The site on the target, a DNA-binding response regulator from Cytophagales, posed a problem of mixed chemistry: nonpolar helical surface lay among charged side chains and partly polar loops. A binder had to cover that surface while accommodating groups that are costly to remove from water. All structures and binding effects described here were computed predictions, not measurements.

The target sequence, possibly a single domain of the protein, was: MTHLLLADDHQMILDGLKALLAHEPDLLIMGEAHTGLEVIELANRHAEVLQIIILDINMPGQDGIQTTRYLRKHFPSIRILILSMYNNPVFIRSLMQEGISGYVLKNTGKDELLQAITNISGGSNYFSTEITHLLIPTTKNQQAFPESQLTKRELEILRLLAQGHTTVTIADQLFLSTYTVDTHRKNILSKLNLKNTPALVKYAMEKGLADFKI

The starting design was a 66-residue minibinder: MSKIEKEFRRQSEKFEKLFEKYRRKARKNGGKPPDPEDYQRFTDAFWSFWRYLFEYRQYKEEKRLQ

Backbone model:
Amino acid sequence: MTHLLLADDHQMILDGLKALLAHEPDLLIMGEAHTGLEVIELANRHAEVLQIIILDINMPGQDGIQTTRYLRKHFPSIRILILSMYNNPVFIRSLMQEGISGYVLKNTGKDELLQAITNISGGSNYFSTEITHLLIPTTKNQQAFPESQLTKRELEILRLLAQGHTTVTIADQLFLSTYTVDTHRKNILSKLNLKNTPALVKYAMEKGLADFKI
Amino acid sequence: MSKIEKEFRRQSEKFEKLFEKYRRKARKNGGKPPDPEDYQRFTDAFWSFWRYLFEYRQYKEEKRLQ
């Protein structure tokens, strides 16, 4: 019997997932969470028996990486399966670094979700060939996702610039000199083939990078 | 109303009707799926609805940040 928690802020998604999984005899849905705080509360309440959290990373206003990081730190025995529409290697790689057990693209259907749950219940991870191919730095992938070439520090600076922070503020937050922040900004612009900071902000917003703590 | 908002509303209504019909059939069958074709129609509609919800959320978030 595999004990699951479902997390999504949209009740119709939670209801649909329950109906999708209703006839799987080895699964027990112990609860539903609508926010990252509710996920943490339920994980704490059920820490001894909860085995898998199925986490929808696409919830608005919800920092899925921060929620994942918290769960991995405080509840390391609980396995995390991410459901996402994001196929950008930046998001996938960041979540994998936090120690998730699986990542399923929402467009792949029920069979992949069940396979992921089965693998994770058995102590294995689930990352499909589609997911692992997105992480390979091919010319096609680098053209589609040039931000995947950015370093972790460059991604942090990109995000803060997109949120409207100044060079001085970023330098203070990251414990860097303003010279170093400017150097990183110039490198980001070069790697993304962008002309200036306003173009960089627009790019980050279009790619969903502005709202996302890495 | 934007194209994305209109399409999300349409897909949400389509899924709600199909899901309610599916749940009624399942209730008549003791809570078990009514048949494989109905289950497949439900799952296809559910994943499609989820895609439109994602697109709608992206649109709303981009608009909020402006």

The binder's second helix supplied most of the starting interface, with additional contacts from the first helix and the connecting loop. In each round, a script applied mutations to the current lead, the best design up to that point. All mutations were in the binder, and target residues are identified as such.

Round 1 introduced R23->L/F46->M/F49->D/Q58->T. In the second helix, F46 had rested on target I13, G16 and L17, and F49 on target H10, M12 and I13; binder R23 and Q58 had only grazed the target. Against the starting design, the variant lost heavily on predicted affinity. It could not be placed reliably on the target. A carboxylate facing nonpolar residues at position 49 was a plausible cause, although no mutation was isolated.

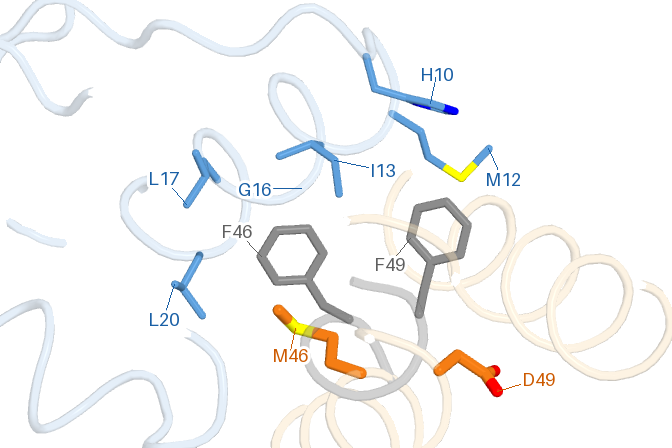
F46->M/F49->D, overlaid on the earlier pose near target H10, M12, I13, G16 and L17, with old side chains gray, new ones orange and target residues blue. These views use one predicted model apiece and draw its polar contacts as dashes; the text follows the consensus of the predictions, so the two can differ.

Round 2 tested F15->V/F19->R/F42->I/E62->L. The three phenylalanines had together covered target M12, D15, G16, A19 and L20, while binder E62 had brushed target M205 and E206. With these mutations, the modelled complex seemed far more loosely bound. No dependable pose emerged, possibly because so much aromatic surface was withdrawn from one target helix.

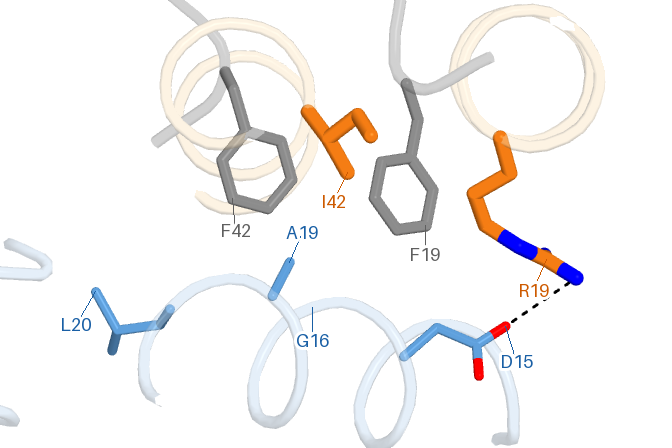
F19->R/F42->I beside target D15, G16, A19 and L20.

Round 3 combined F49->M/R57->E/E62->A/L65->Y along the second helix. R57 had formed a salt bridge with target D9 and touched target P60, F49 had covered target H10, M12 and I13, and binder E62 and L65 had lain by target M205. The prediction: a much worse binder. Its contacts were unresolved, but placing an acid beside target D9 may have replaced attraction with repulsion.

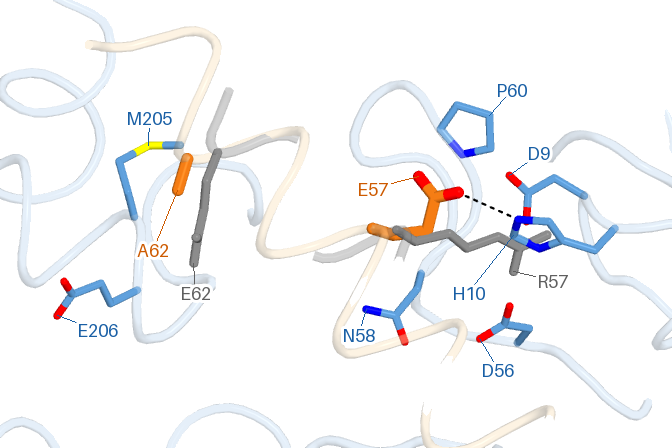
R57->E/E62->A with target D9, P60, M205 and E206.

Round 4 made T43->S/L53->G/E62->D/L65->F. T43 had contacted target L20, L53 had met target H10 and I13, and binder E62 and L65 had bordered target M205. The calculation suggested that this variant might well bind much less avidly. No trustworthy arrangement was found. Glycine both removes packing surface and tends to destabilize helices, so it may have contributed.

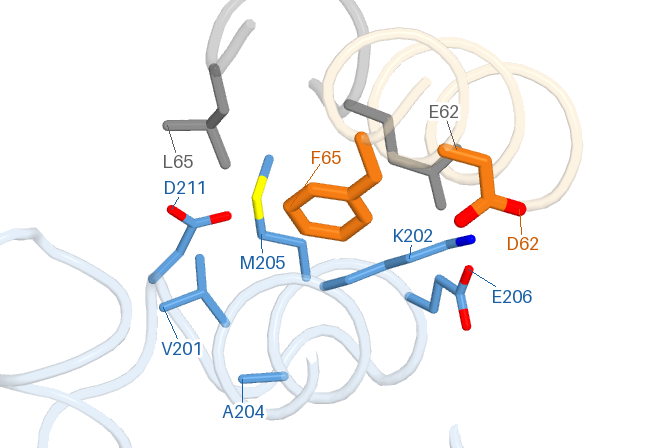
L65->F/E62->D, overlaid on the earlier pose near target K202, M205, E206 and D211.

Round 5 examined W50->M, at a second-helix position that had reached target I13, L17, D56, L83 and K106. It appeared that the mutation left predicted affinity about where it was, and the starting design remained the current lead. Methionine retained target I13 and K106; elsewhere, binder T43 gained contact with target K110 and binder Y39 lost its hydrogen bond to that lysine. The indole's wider reach apparently brought little net benefit.

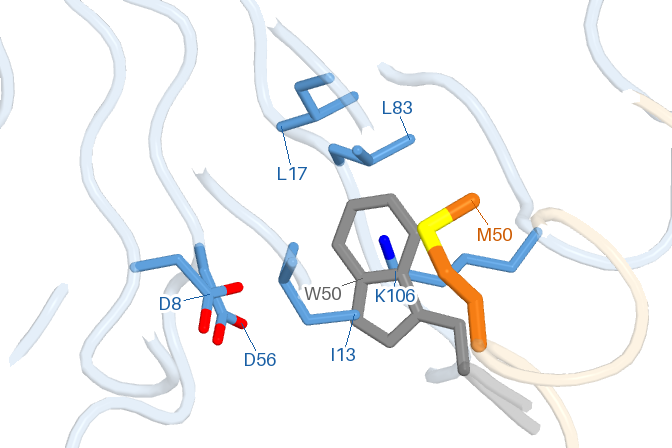
W50->M among target I13, L17, D56, L83 and K106.

Round 6 introduced W47->F, one helical turn away, where tryptophan had lain against target K106 and G109. Against the current lead, the variant won on predicted affinity and was carried forward. F47 contacted target L20, G109 and K110. Binder F19, T43 and F46 gained packing with target M12, K110 and L20, respectively, although binder Y39 lost its hydrogen bond to that lysine. The smaller ring may have let the neighboring surfaces settle together.

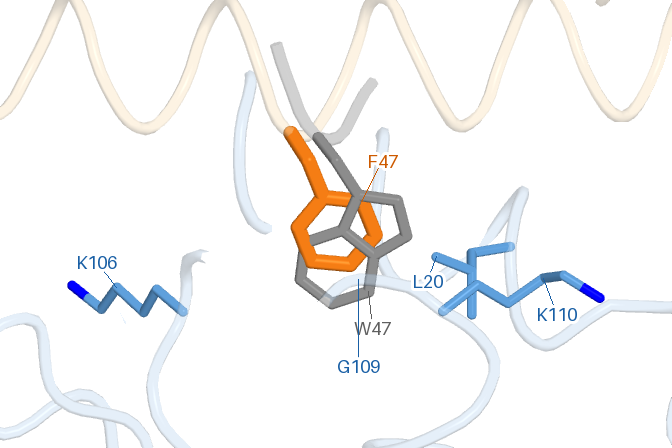
W47->F beside target L20, K106, G109 and K110.

Round 7 tested F46->N, replacing a ring that now covered target I13, G16, L17 and L20. With asparagine, the computed complex seemed much more loosely bound. The binder had no well-defined placement. A short polar amide probably suited this nonpolar patch poorly, giving up water without finding good hydrogen-bond partners.

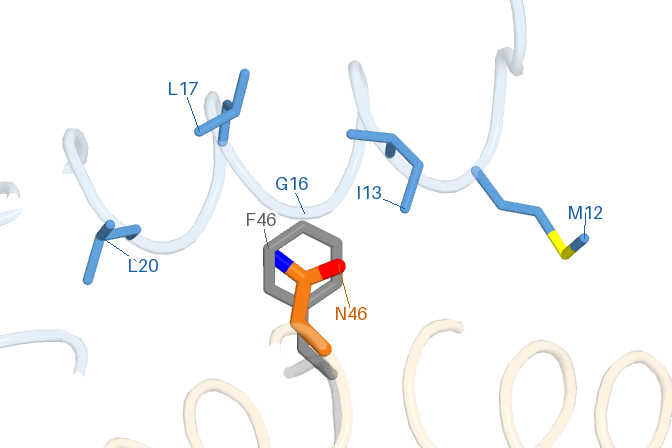
F46->N facing target I13, G16, L17 and L20.

Round 8 applied F46->Y to the same ring over target I13, G16, L17 and L20. The computed result: a far worse binder. Again the pose was uncertain. Because tyrosine adds only a hydroxyl, the result suggested little tolerance for extra length or polarity here.

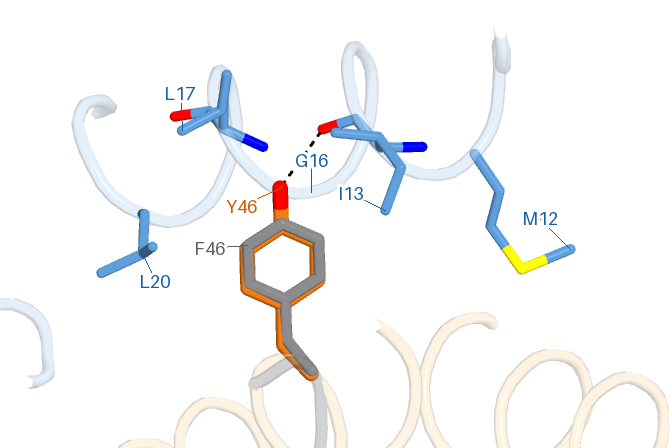
F46->Y facing target I13, G16, L17 and L20.

Round 9 made Y39->A early in the second helix, where tyrosine had hydrogen-bonded to the backbone of target L20 and leaned on target K110. With alanine, the model indicated, the binder might well hold the target less avidly. A39 made no persistent contact, and binder T43 also lost target K110. Either the ring or its hydroxyl could have mattered, since both were removed.

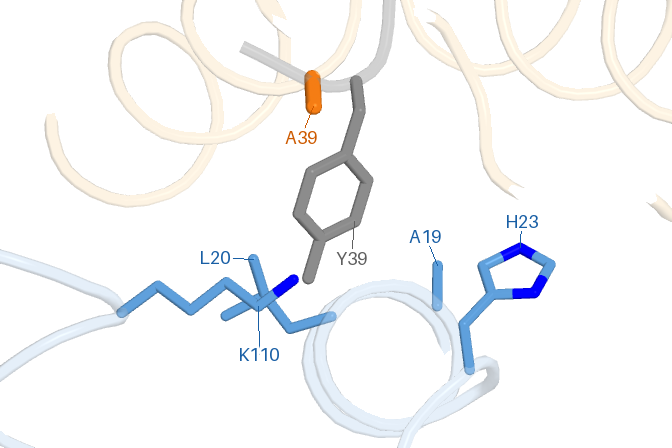
Y39->A near target A19, L20, H23 and K110.

Round 10 introduced F15->N in the first helix, at a residue that had packed against target M12. It appeared that this left predicted affinity far lower. No reliable geometry was obtained. The ring may have been needed to cover the methionine, to support the binder's own helical packing, or both.

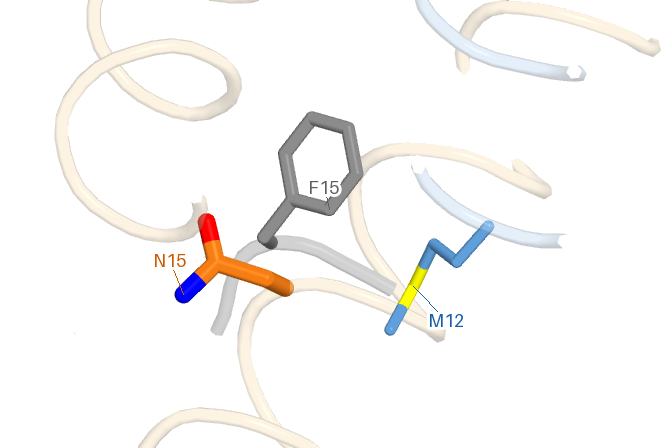
F15->N beside target M12.

Round 11 tested F19->K, one turn along, where the ring had spanned target M12, D15, G16 and A19. Against the current lead, the variant lost by a wide margin on computed affinity. K19 formed a salt bridge with target D15, but the ring's packing disappeared, binder E16 lost target M12, and binder F46 and F47 lost target L20. An ion pair apparently could not replace a broad face laid over small target residues.

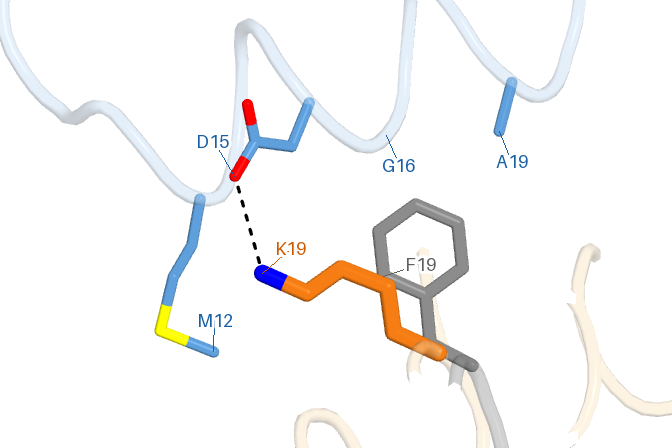
F19->K with target M12, D15, G16 and A19.

Round 12 applied Q40->D to a second-helix glutamine that had made no lasting target contact. With aspartate, the modelled complex seemed more tightly bound, and the variant became the current lead. D40 formed a salt bridge with target K110, and binder Y39 gained contact with target H23. The likely advantage was that this ion pair was added without sacrificing existing packing.

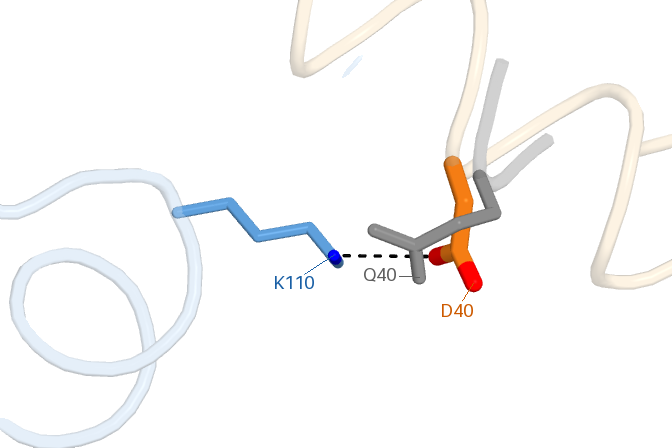
Q40->D beside target K110.

Round 13 made P33->L in the connecting loop, where proline had rested against target H23. The prediction for P33->L: a worse binder. L33 hydrogen-bonded to that histidine through its backbone, binder K32 also touched it, and binder R23 paired with target D15, while binder Q58 lost a hydrogen bond to the backbone of target M205. These contacts did not readily explain the decline; proline's rigidity may have helped organize the loop.

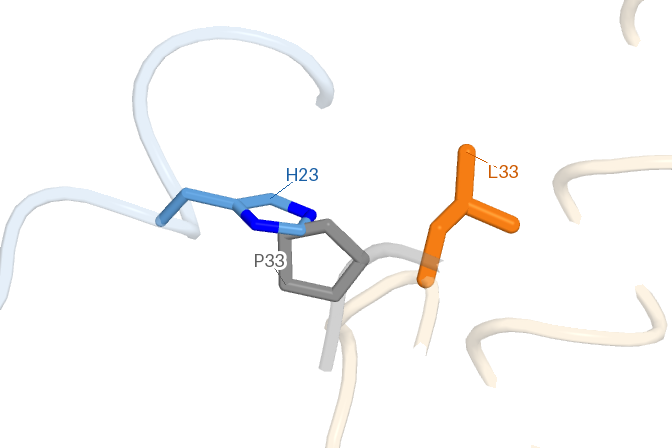
P33->L beside target H23.

Round 14 combined K3->E/F8->Y/E13->R/F46->L. The three first-helix residues had lacked stable target contacts, whereas F46 had covered target I13, G16, L17 and L20. The prediction was that this variant might well bind more avidly, and all four mutations were carried forward. L46 retained target I13, G16 and L17, Y8 grazed target H10, and binder E3 and R13 remained unengaged. Binder D44 gained a salt bridge with target K110, F47 reached target L113, and R51 met target M85. Contacts of binder F19, Y39 and L53 with target M12, H23 and I13, respectively, were lost. A compact, still nonpolar leucine may have allowed the helix to reseat, but its effect could not be separated from the others.

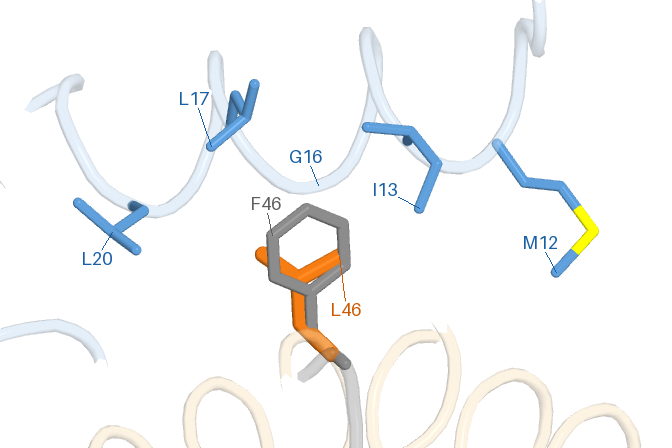
F46->L facing target I13, G16, L17 and L20.

Round 15 repeated W50->M in this new background, where tryptophan had touched target I13, L17, L83 and K106. Expected affinity seemed to stay about where it was, and tryptophan was retained. M50 again held target I13 and K106. Binder F47 gained target K106, while L46 lost target I13 and F49 lost target M12. Similar outcomes in two backgrounds suggested that a flexible nonpolar chain could do much of the indole's work.

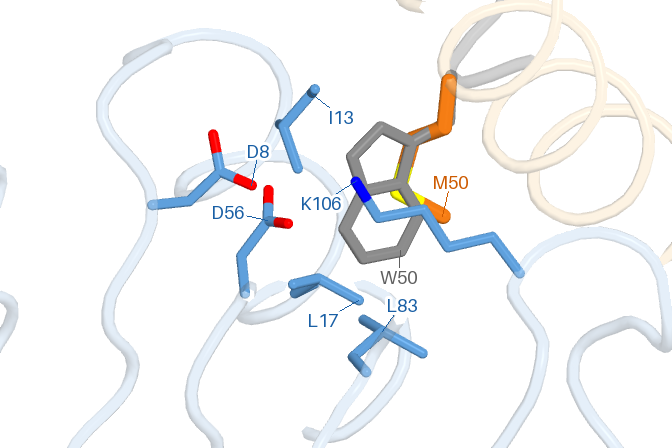
W50->M among target I13, L17, L83 and K106.

Round 16 introduced Y8->W/F19->N/F54->L/Q58->M. Y8 had skimmed target H10, and F19 had covered target D15, G16 and A19. F54 had met target N58, M85 and Y86, and binder Q58 had hydrogen-bonded to the backbone of target E206. Against the current lead, the variant lost heavily on predicted affinity. W8 packed against target H10, L54 against target M85 and K106, and M58 against target M85, but N19 made only glancing contacts. Despite some gains elsewhere, binder F42 lost target L20, R51 lost target M85, and the D44 salt bridge disappeared. Removal of the F19 ring was a plausible contributor, consistent with round 11.

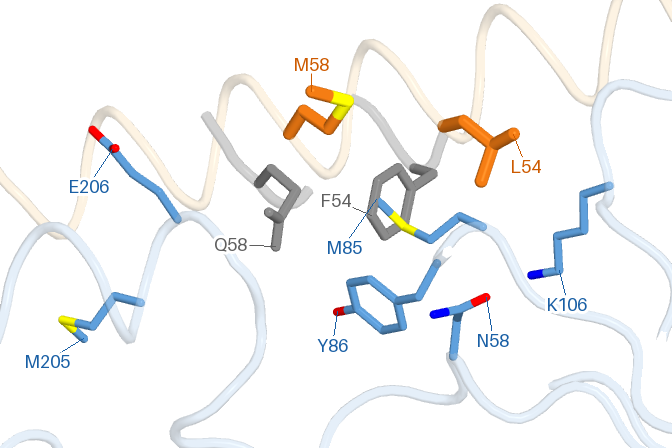
F54->L/Q58->M with target N58, M85, Y86, K106 and E206.

Round 17 tested Y39->F/F42->W/L46->Y/F49->Y. Y39 had hydrogen-bonded to the backbone of target L20, while binder F42, L46 and F49 had lined the target from H10 to L20. With these mutations, the predicted complex seemed far more loosely bound. F39 touched target H23 and K110 without that hydrogen bond, W42 kept its predecessor's partners, and Y49 lost target H10. Y46 hydrogen-bonded to the backbone of target I13 and L17, but binder F19 lost target G16, T43 lost target L20, and D44 lost its salt bridge. Added bulk may have disturbed the fit, in line with tyrosine at position 46 in round 8, although the four effects were not separable.

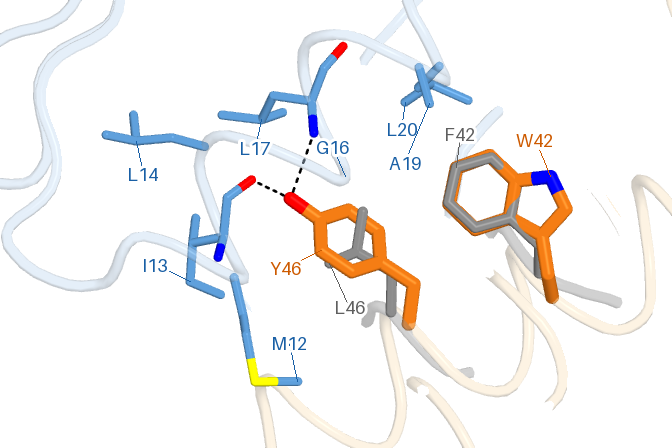
L46->Y/F42->W against target I13, G16, L17, A19 and L20.

The best design overall came from round 14 and carried K3->E/F8->Y/E13->R/Q40->D/F46->L/W47->F. It was predicted to bind far better than the starting design, with a confidently modelled interface.

Its sequence was: MSEIEKEYRRQSRKFEKLFEKYRRKARKNGGKPPDPEDYDRFTDALFSFWRYLFEYRQYKEEKRLQ

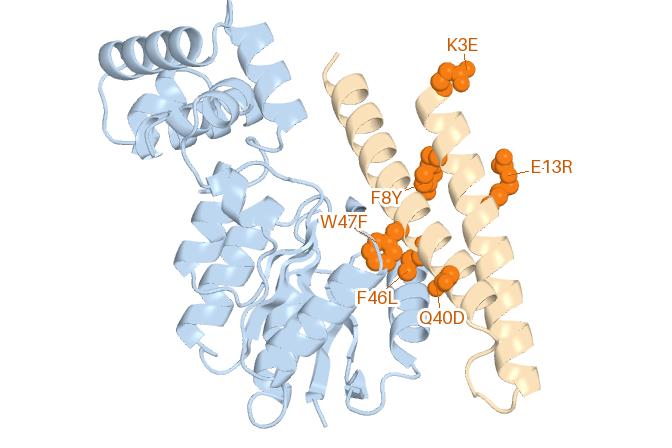
The whole final complex, with the target pale blue, the binder pale orange and side chains that differ from the start shown as orange spheres.

Overall, the predictions favored a closely fitted nonpolar face over the target helix from M12 to L20, supplied chiefly by binder F15, F19, F42, L46 and F49. Single mutations supported phenylalanine over the polar replacements tried at positions 15, 19 and 46, whereas the evidence for F42 and F49 came from contacts and combined changes. Position 46 accommodated leucine or phenylalanine, position 47 favored phenylalanine over tryptophan, and position 50 accepted tryptophan or methionine.

Around that face, the predictions favored tyrosine at binder position 39, proline at 33, and acidic side chains near target K110, with D40 tested directly and D44 also pairing there. The best design also kept binder F54 against target M85 and Y86, and binder R57 opposite target D9, although neither was tested alone. The changes to avoid, by these predictions, were polar or charged groups on the nonpolar face, tyrosine at position 46, and salt bridges gained at the expense of aromatic packing.